Student: The target is dihydrofolate reductase from Bacillaceae: MLSILVTHDKHRVIGSNNQLPWHLPEGLHFLNKVTTKKTIIMGRKTFEAYGKPLPNRKTIVLTRDRNYRPYGVEVVRNFNLLKLCKDQPGEYFVIGGEELFRQALSIVDKLYVIYIDKSFDGDAYFPELPADEWELLSEKQGIKDEKNPYDYYFKTYIRRK

The starting minibinder is: NNPQSPFRPFTPEEDLPDYLEYLGVLIRQYIAAGGGEEAETLARFITANIKMIKEAIRKIKAQ

Predicted starting complex, target first:
């Protein structure tokens, strides 16, 4: 099963200058919890923003660059190879960036969205969800505090039929 | 389509080499895993990859 995990704001901003425009530790905690001992898939720019592979999971980086061989990751050069994850047992997570989300949205079965109810300036976006294709399965409000100073929600969507 | 992009439609003549290269990667990982759950997962990916190689050859032959 292929899934997306994304944090985006009120206007679907996901980044600005290859960085997150917010600081939301509970968002990273959720990502770590959901994806531990599984496989995460990301573009090169997203991986470089993390700087190193997250522990206790398989990391796949999608890039055409034959010379890109960072330690501790698997490099895949063609997105059509990653579509094979769709028909496999277990759960495989696309975690960004913008182009990978846009390409993956048409084929994934499930969305994990951390929605921040605030507007940030950004230059990268998550695509608009076709309302006739996606059903909201669950929604839970996150705890707002000094470390997580926003109104934010954990939303799970499944592809309709 | 941009040939430098990892995002393009399935094109049998262009994708077949990528599938063959990745099959080599999966086989090396399968051997290194030495059995168990990891090896079973890799075997399923190997099977799926081989299916796509066969499909690419079939489409090339149909042209």
């Amino acid at each position: 099963m292929l899934s997306i995990l994304v944090t985006h704001d009120k206007h679907r901003v996901i980044g600005s200058n290859n960085q997150l425009p917010w600081h939301l530790p509970e968002g990273l905690h959720f990502l770590n919890k959901v994806t531990t001992k599984k496989t995460i898939i990301m573009g090169r720019k997203t991986f470089e923003a993390y700087g190193k592979p997250l522990p206790n999971r398989k990391t796949i980086v999608l890039t055409r660059d034959r010379n890109y061989r960072p330690y501790g990751v698997e490099v895949v050069r063609n997105f059509n190879l990653l579509k094979l994850c769709k028909d496999q047992p277990g759960e495989y997570f696309v975690i960004g960036g913008e182009e990978l989300f846009r390409q993956a949205l048409s084929i994934v079965d499930k969305l994990y969205v951390i929605y921040i109810d605030k507007s940030f300036d950004g230059d990268a976006y998550f695509p608009e969800l076709p309302a006739d294709e996606w059903e909201l399965l669950s929604e839970k409000q996150g705890i707002k505090d000094e470390k997580n100073p926003y109104d934010y929600y954990f939303k799970t969507y499944i592809r309709r039929k | 389509n941009n040939p430098q992009s990892p995002f393009r439609p399935f094109t049998p003549e262009e994708d077949l080499p990528d599938y063959l290269e990745y099959l080599g990667v999966l086989i090396r990982q399968y051997i290194a895993a030495g059995g168990g759950e990891e090896a079973e997962t890799l075997a399923r990916f190997i099977t799926a990859n081989i299916k796509m190689i066969k499909e690419a050859i079939r489409k090339i032959k149909a042209q």

Where do they meet?

Tutor: The site spans the target's strand residues L62, T63, E74, V76 and Y92, helical N80, L81, L84, E99 and L100, and loops bearing R64, R66, R77, N78 and Q88. The binder covers it with its N-terminal loop and two helices. All structures here, and all verdicts on whether binding rises, falls or holds, are computed rather than measured.

Student: What happens with Y19V in the binder's first helix, plus R44I in its second?

Tutor: The pair is predicted to weaken binding greatly. Binder Y19 lies against target N80 and L81 and hydrogen-bonds to the N80 backbone, while binder R44 rests on target P89. The variant has no reliable pose. Valine may be too short to replace the ring, but either substitution could be responsible.

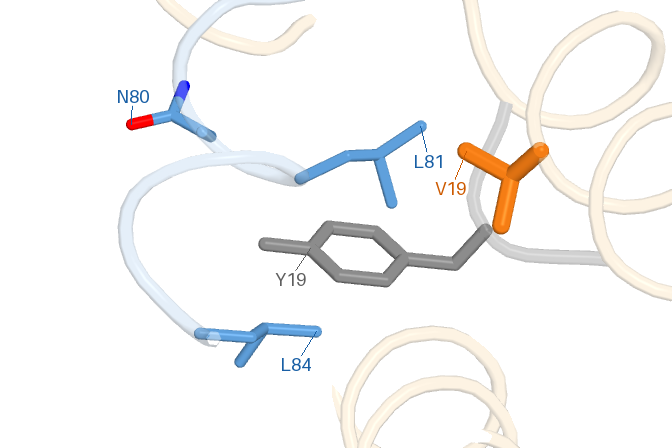
Binder Y19V near target N80, L81 and L84, with the old side chain gray, the new one orange and target residues blue. Only one of the repeated predictions is pictured each time, with dashes for its possible hydrogen bonds; some don't hold up in repeat predictions, and the text doesn't count them.

Student: And P6E, in the binder's loop?

Tutor: A large predicted loss. The proline touches target L62 and R64, and its backbone hydrogen-bonds with that of target F79. With glutamate, the binder cannot be placed confidently. Perhaps this loop arrangement depends on proline's rigidity.

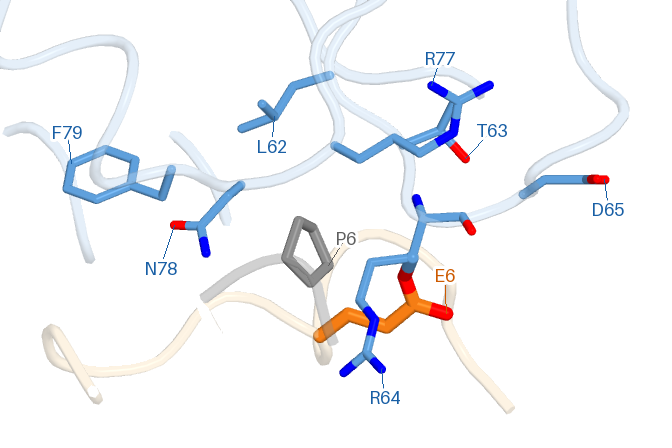
Binder P6E near target L62, R64 and F79.

Student: What about Y19P?

Tutor: It is predicted to be strongly deleterious, and no dependable pose emerges. Proline removes the ring that covers target N80 and L81, and it lacks the backbone NH a helix uses, so both packing and shape may suffer.

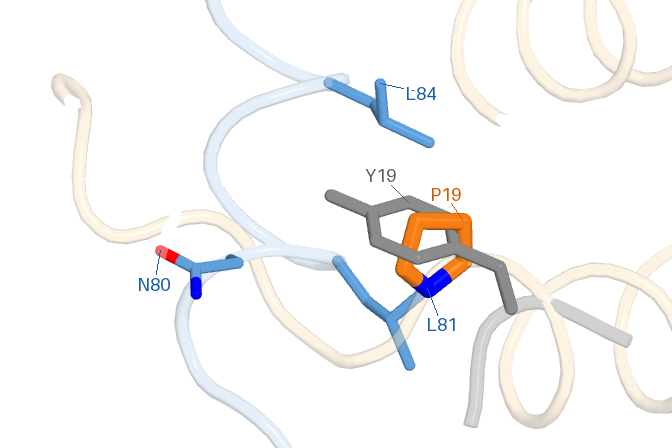
Binder Y19P, overlaid on the earlier pose, near target N80, L81 and L84.

Student: How does T41W, in the second helix, fare?

Tutor: It is predicted to diminish binding. The threonine only grazes target Y92, and tryptophan leaves the pose uncertain. There may be too little room for so large a ring.

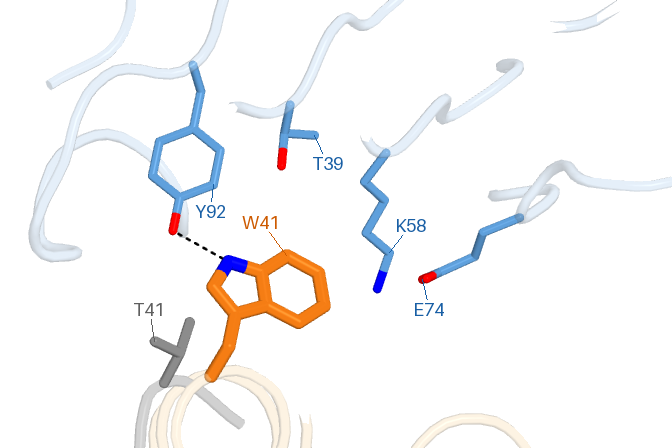
Binder T41W near target K58, E74 and Y92.

Student: And Q4W in the loop with R44W?

Tutor: Together they give a predicted loss. Binder Q4 skims target R64, and binder R44 leans on target P89. Without a trustworthy pose for the variant, neither tryptophan can be singled out.

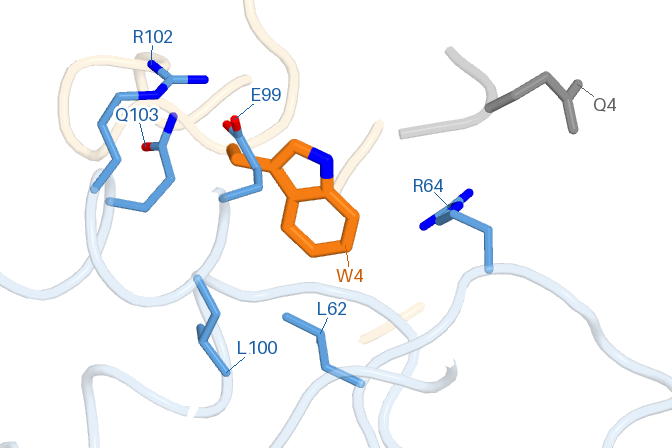
Binder Q4W, overlaid on the earlier pose, near target L62, R64 and E99.

Student: What of R44A with A48L, a turn further along the helix?

Tutor: This variant is predicted to weaken binding sharply, and its placement is unresolved. It removes the long side chain on target P89 and adds bulk where binder A48 just reaches target L84 and Q88. Every variant so far that replaces binder R44 fares badly, but each carries another substitution too.

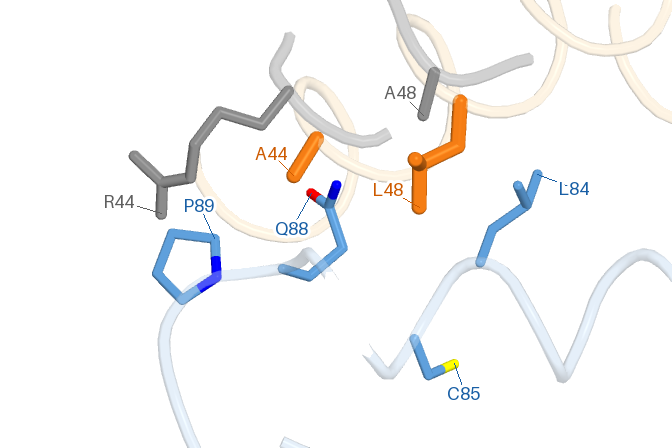
Binder A48L and R44A near target L84, Q88 and P89.

Student: What does F45H do in that helix?

Tutor: It is predicted to boost binding and becomes the running best. Phenylalanine packs against target L84, C85, Q88 and Y92. Histidine keeps Q88 and Y92 and hydrogen-bonds to Y92, which may suit this partly polar patch. The binder's loop also adjusts: its P6 meets target T63 and its F10 meets target R64 and N78, while its F7 leaves target Q103.

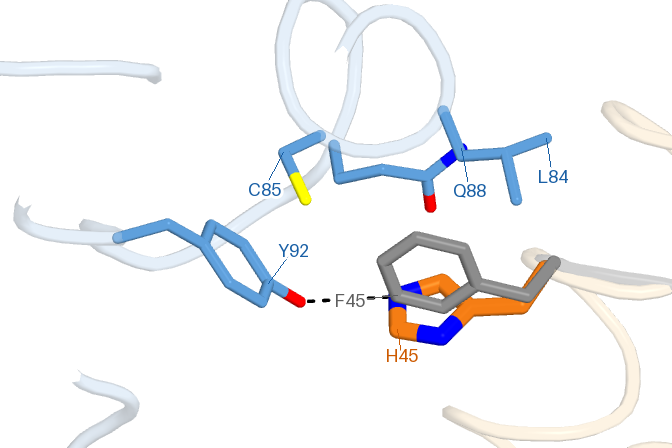
Binder F45H near target L84, C85, Q88 and Y92.

Student: With H45 in place, what about Y19T?

Tutor: The predicted loss is large, with no convincing pose. Like valine and proline, threonine is much smaller than tyrosine and probably cannot span target N80 and L81, despite retaining a hydroxyl.

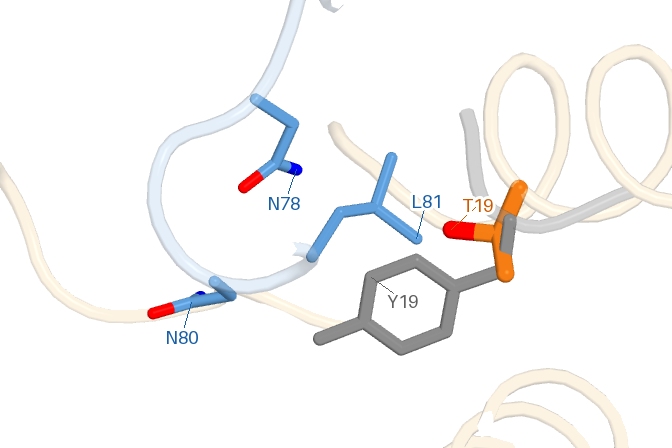
Binder Y19T, overlaid on the earlier pose, near target N78, N80 and L81.

Student: And F10H in the loop with L26F in the first helix?

Tutor: They are predicted to diminish binding severely. Binder F10 lies on target R64 and N78, whereas histidine finds no lasting partner. Binder F26 presses on target L84, which the leucine only brushes, and binder Y22 loses target E74 and L84. The new ring may displace Y22, though the substitutions' effects cannot be separated.

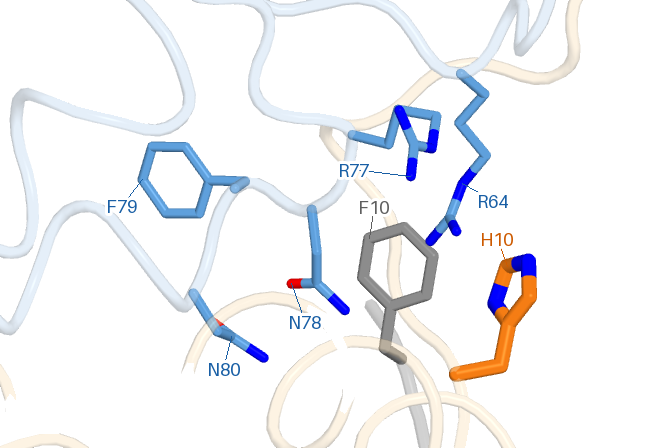
Binder F10H near target R64, N78 and N80.

Student: What about F10T alone?

Tutor: That is predicted to be beneficial, so it joins the running best. Threonine trades packing on target R64 and N78 for a hydrogen bond to target N80. Binder Y19 also bonds to N80, binder M52 settles against it, and binder F7 regains target Q103, although binder P6 loses its backbone bond to target F79. A small hydroxyl side chain seems to suit the asparagine's amide.

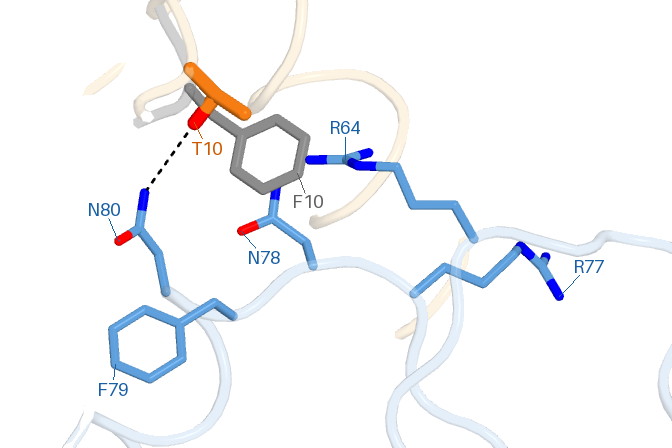
Binder F10T near target R64, N78 and N80.

Student: How does E21G, in the first helix, compare?

Tutor: It is predicted to be highly deleterious. The glutamate forms salt bridges with target R66 and R77, while glycine holds no stable contact. Lost charge pairing is a likely cause, and glycine may also loosen the helix.

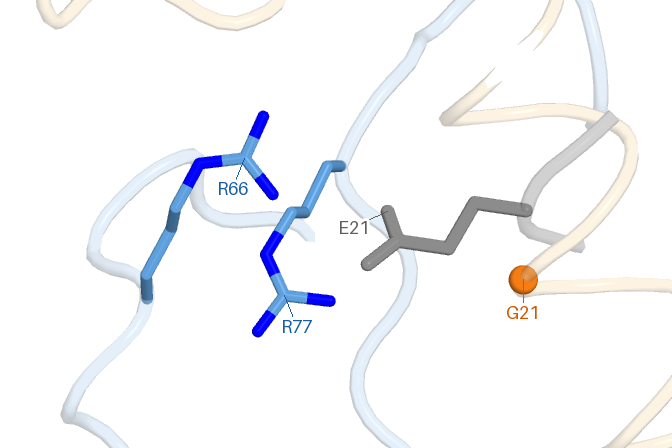
Binder E21G near target R66 and R77.

Student: And F7N in the loop with Y19F?

Tutor: The pair is predicted to be neutral and is not kept. Binder F7 nestles among target L62, E99, L100 and Q103, whereas asparagine only skirts that patch. Binder F19 loses the hydrogen bond to target N80 but still covers N80 and L81. The ring therefore seems to matter more than the hydroxyl, although the substitutions could offset each other.

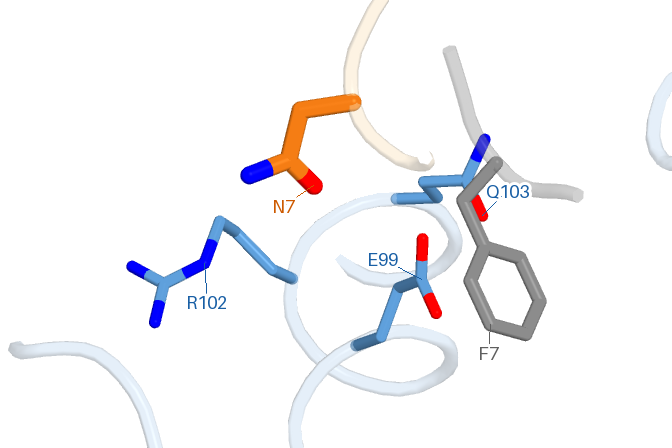
Binder F7N, with the old binder overlaid on the new pose, near target E99, R102 and Q103.

Student: What follows from D18N, in the first helix?

Tutor: A steep predicted loss. The aspartate forms a salt bridge with target R64 and both packs against and hydrogen-bonds to target N78. Asparagine is similar in shape yet yields no reliable pose, suggesting that negative charge matters among these arginines.

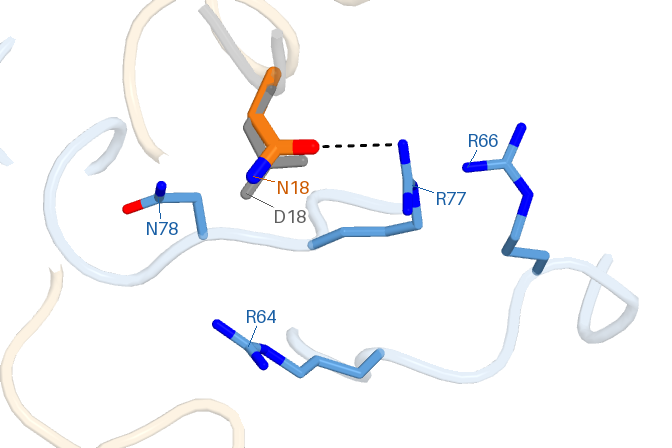
Binder D18N near target R64, R66, R77 and N78.

Student: What does P6E do on the current running best?

Tutor: Here it is predicted to strengthen binding, and it is carried forward. Proline simply rests on target T63 and R64. Glutamate keeps the T63 packing and adds hydrogen bonds to T63 and R64, some involving backbone atoms. The salt bridges from binder D18 to target R64 and from binder E21 to target R77 disappear.

The same substitution is a large predicted loss in the starting design. With H45 and T10 present, the backbone bond to target F79 is already gone, so the loop may now be free to use glutamate.

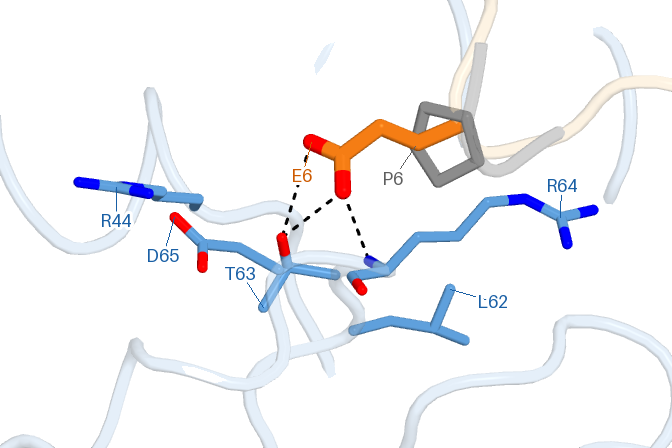
Binder P6E near target T63, R64 and D65.

Student: And D15N, early in the first helix?

Tutor: Binding is predicted to be about unchanged, so D15 stays. Both side chains hydrogen-bond to target N78 and N80. Unlike binder D18, this residue has neutral partners, which probably makes its charge dispensable.

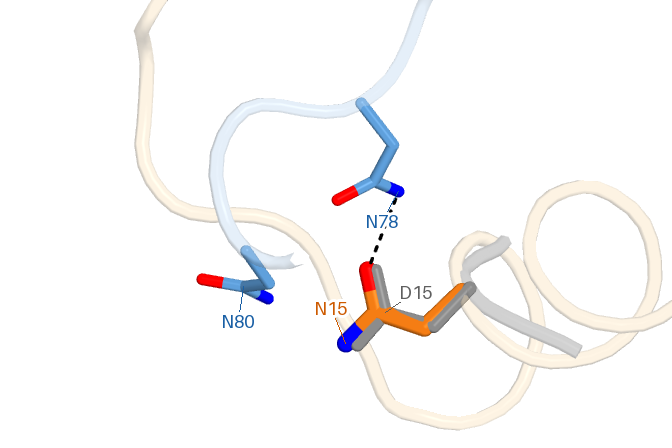
Binder D15N near target N78 and N80.

Student: What about its neighbor, E14N?

Tutor: It is predicted to weaken binding. Glutamate hardly reaches target N78, and asparagine has no persistent contact. Binder T10 loses its bond to target N80, while binder A48 gains packing on target L84. The effect may be indirect, since position 14's own contacts explain little.

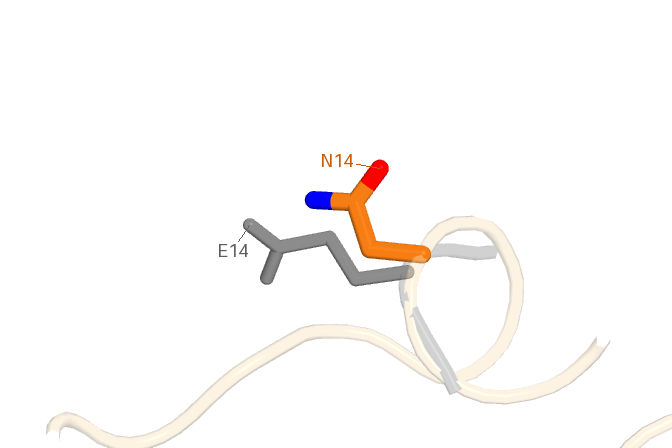
Binder E14N, with no target residue close enough to be drawn.

Student: And N49G, in the second helix?

Tutor: It is predicted to be neutral, leaving the running best as it is. Asparagine sits against target L84, which glycine scarcely touches. A polar amide presumably gains little from a leucine.

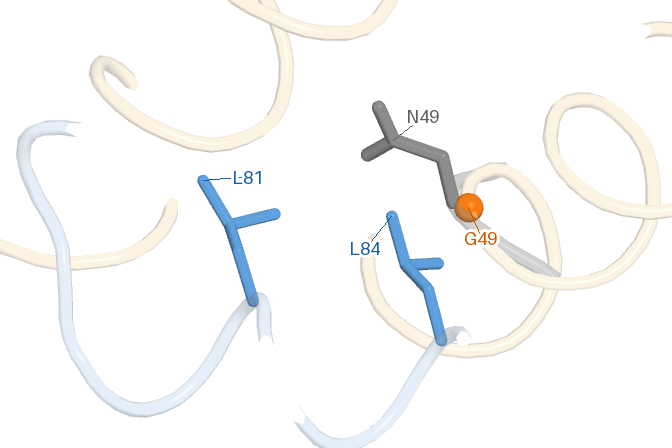
Binder N49G near target L81 and L84.

Student: What about H45M with N49L?

Tutor: Together they bring a predicted gain and are kept. Methionine gives up histidine's hydrogen bond to target Y92 but packs against target L84, Q88 and Y92. Leucine makes the binder's contact from position 49 to target L84 nonpolar, and binder R44 gains a hydrogen bond to target Q88. Better hydrophobic cover of L84 is a plausible reason, though neither substitution can be credited alone.

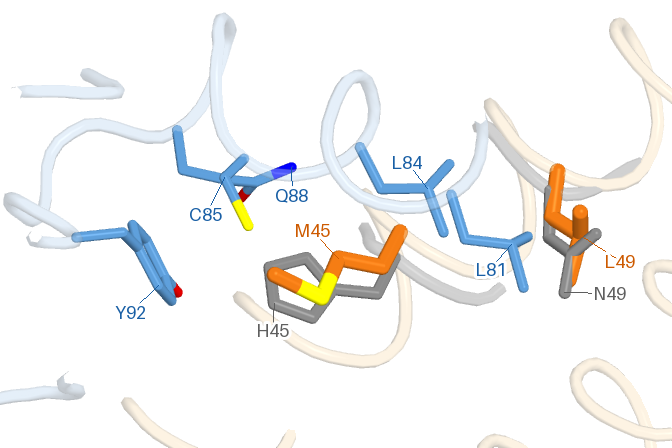
Binder H45M and N49L near target L84, Q88 and Y92.

Student: Which design is best overall?

Tutor: That last variant, which differs from the start by P6E, F10T, F45M and N49L. It is predicted to bind far better, with a confidently modelled interface.

Its sequence is: NNPQSEFRPTTPEEDLPDYLEYLGVLIRQYIAAGGGEEAETLARMITALIKMIKEAIRKIKAQ

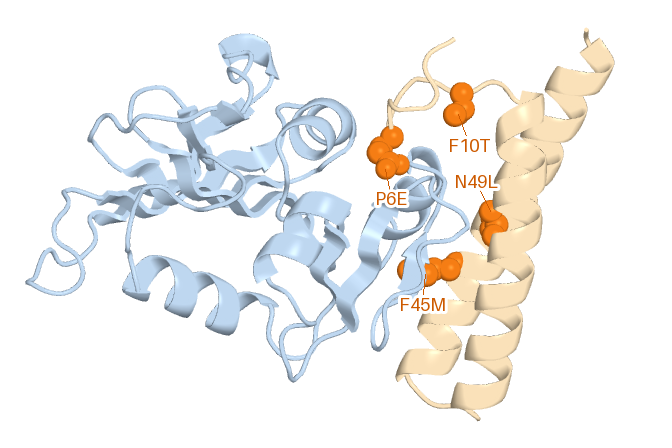
The final complex, with the target pale blue, the binder pale orange and side chains that differ from the start as orange spheres.

Student: So what does this target want from a binder?

Tutor: The predictions favor an aromatic ring at binder position 19, over target N80 and L81, and acids at binder 18 and 21, facing the target's arginines. Target N78 and N80 suit hydrogen-bonding partners: threonine at binder 10, and aspartate or asparagine at binder 15. Around target L84, methionine at binder 45 and leucine at binder 49 are favored as a pair. Glutamate at binder 6 suits target T63 and R64, but only in the later setting with T10 and H45.

Binder E14 is worth keeping, as are Y22 and R44, though those two are never changed alone. The predictions argue against small side chains at binder 19, removing the acids at 18 or 21, and tryptophan at 41. More tentatively, they discourage added bulk at binder 4, 26 and 48.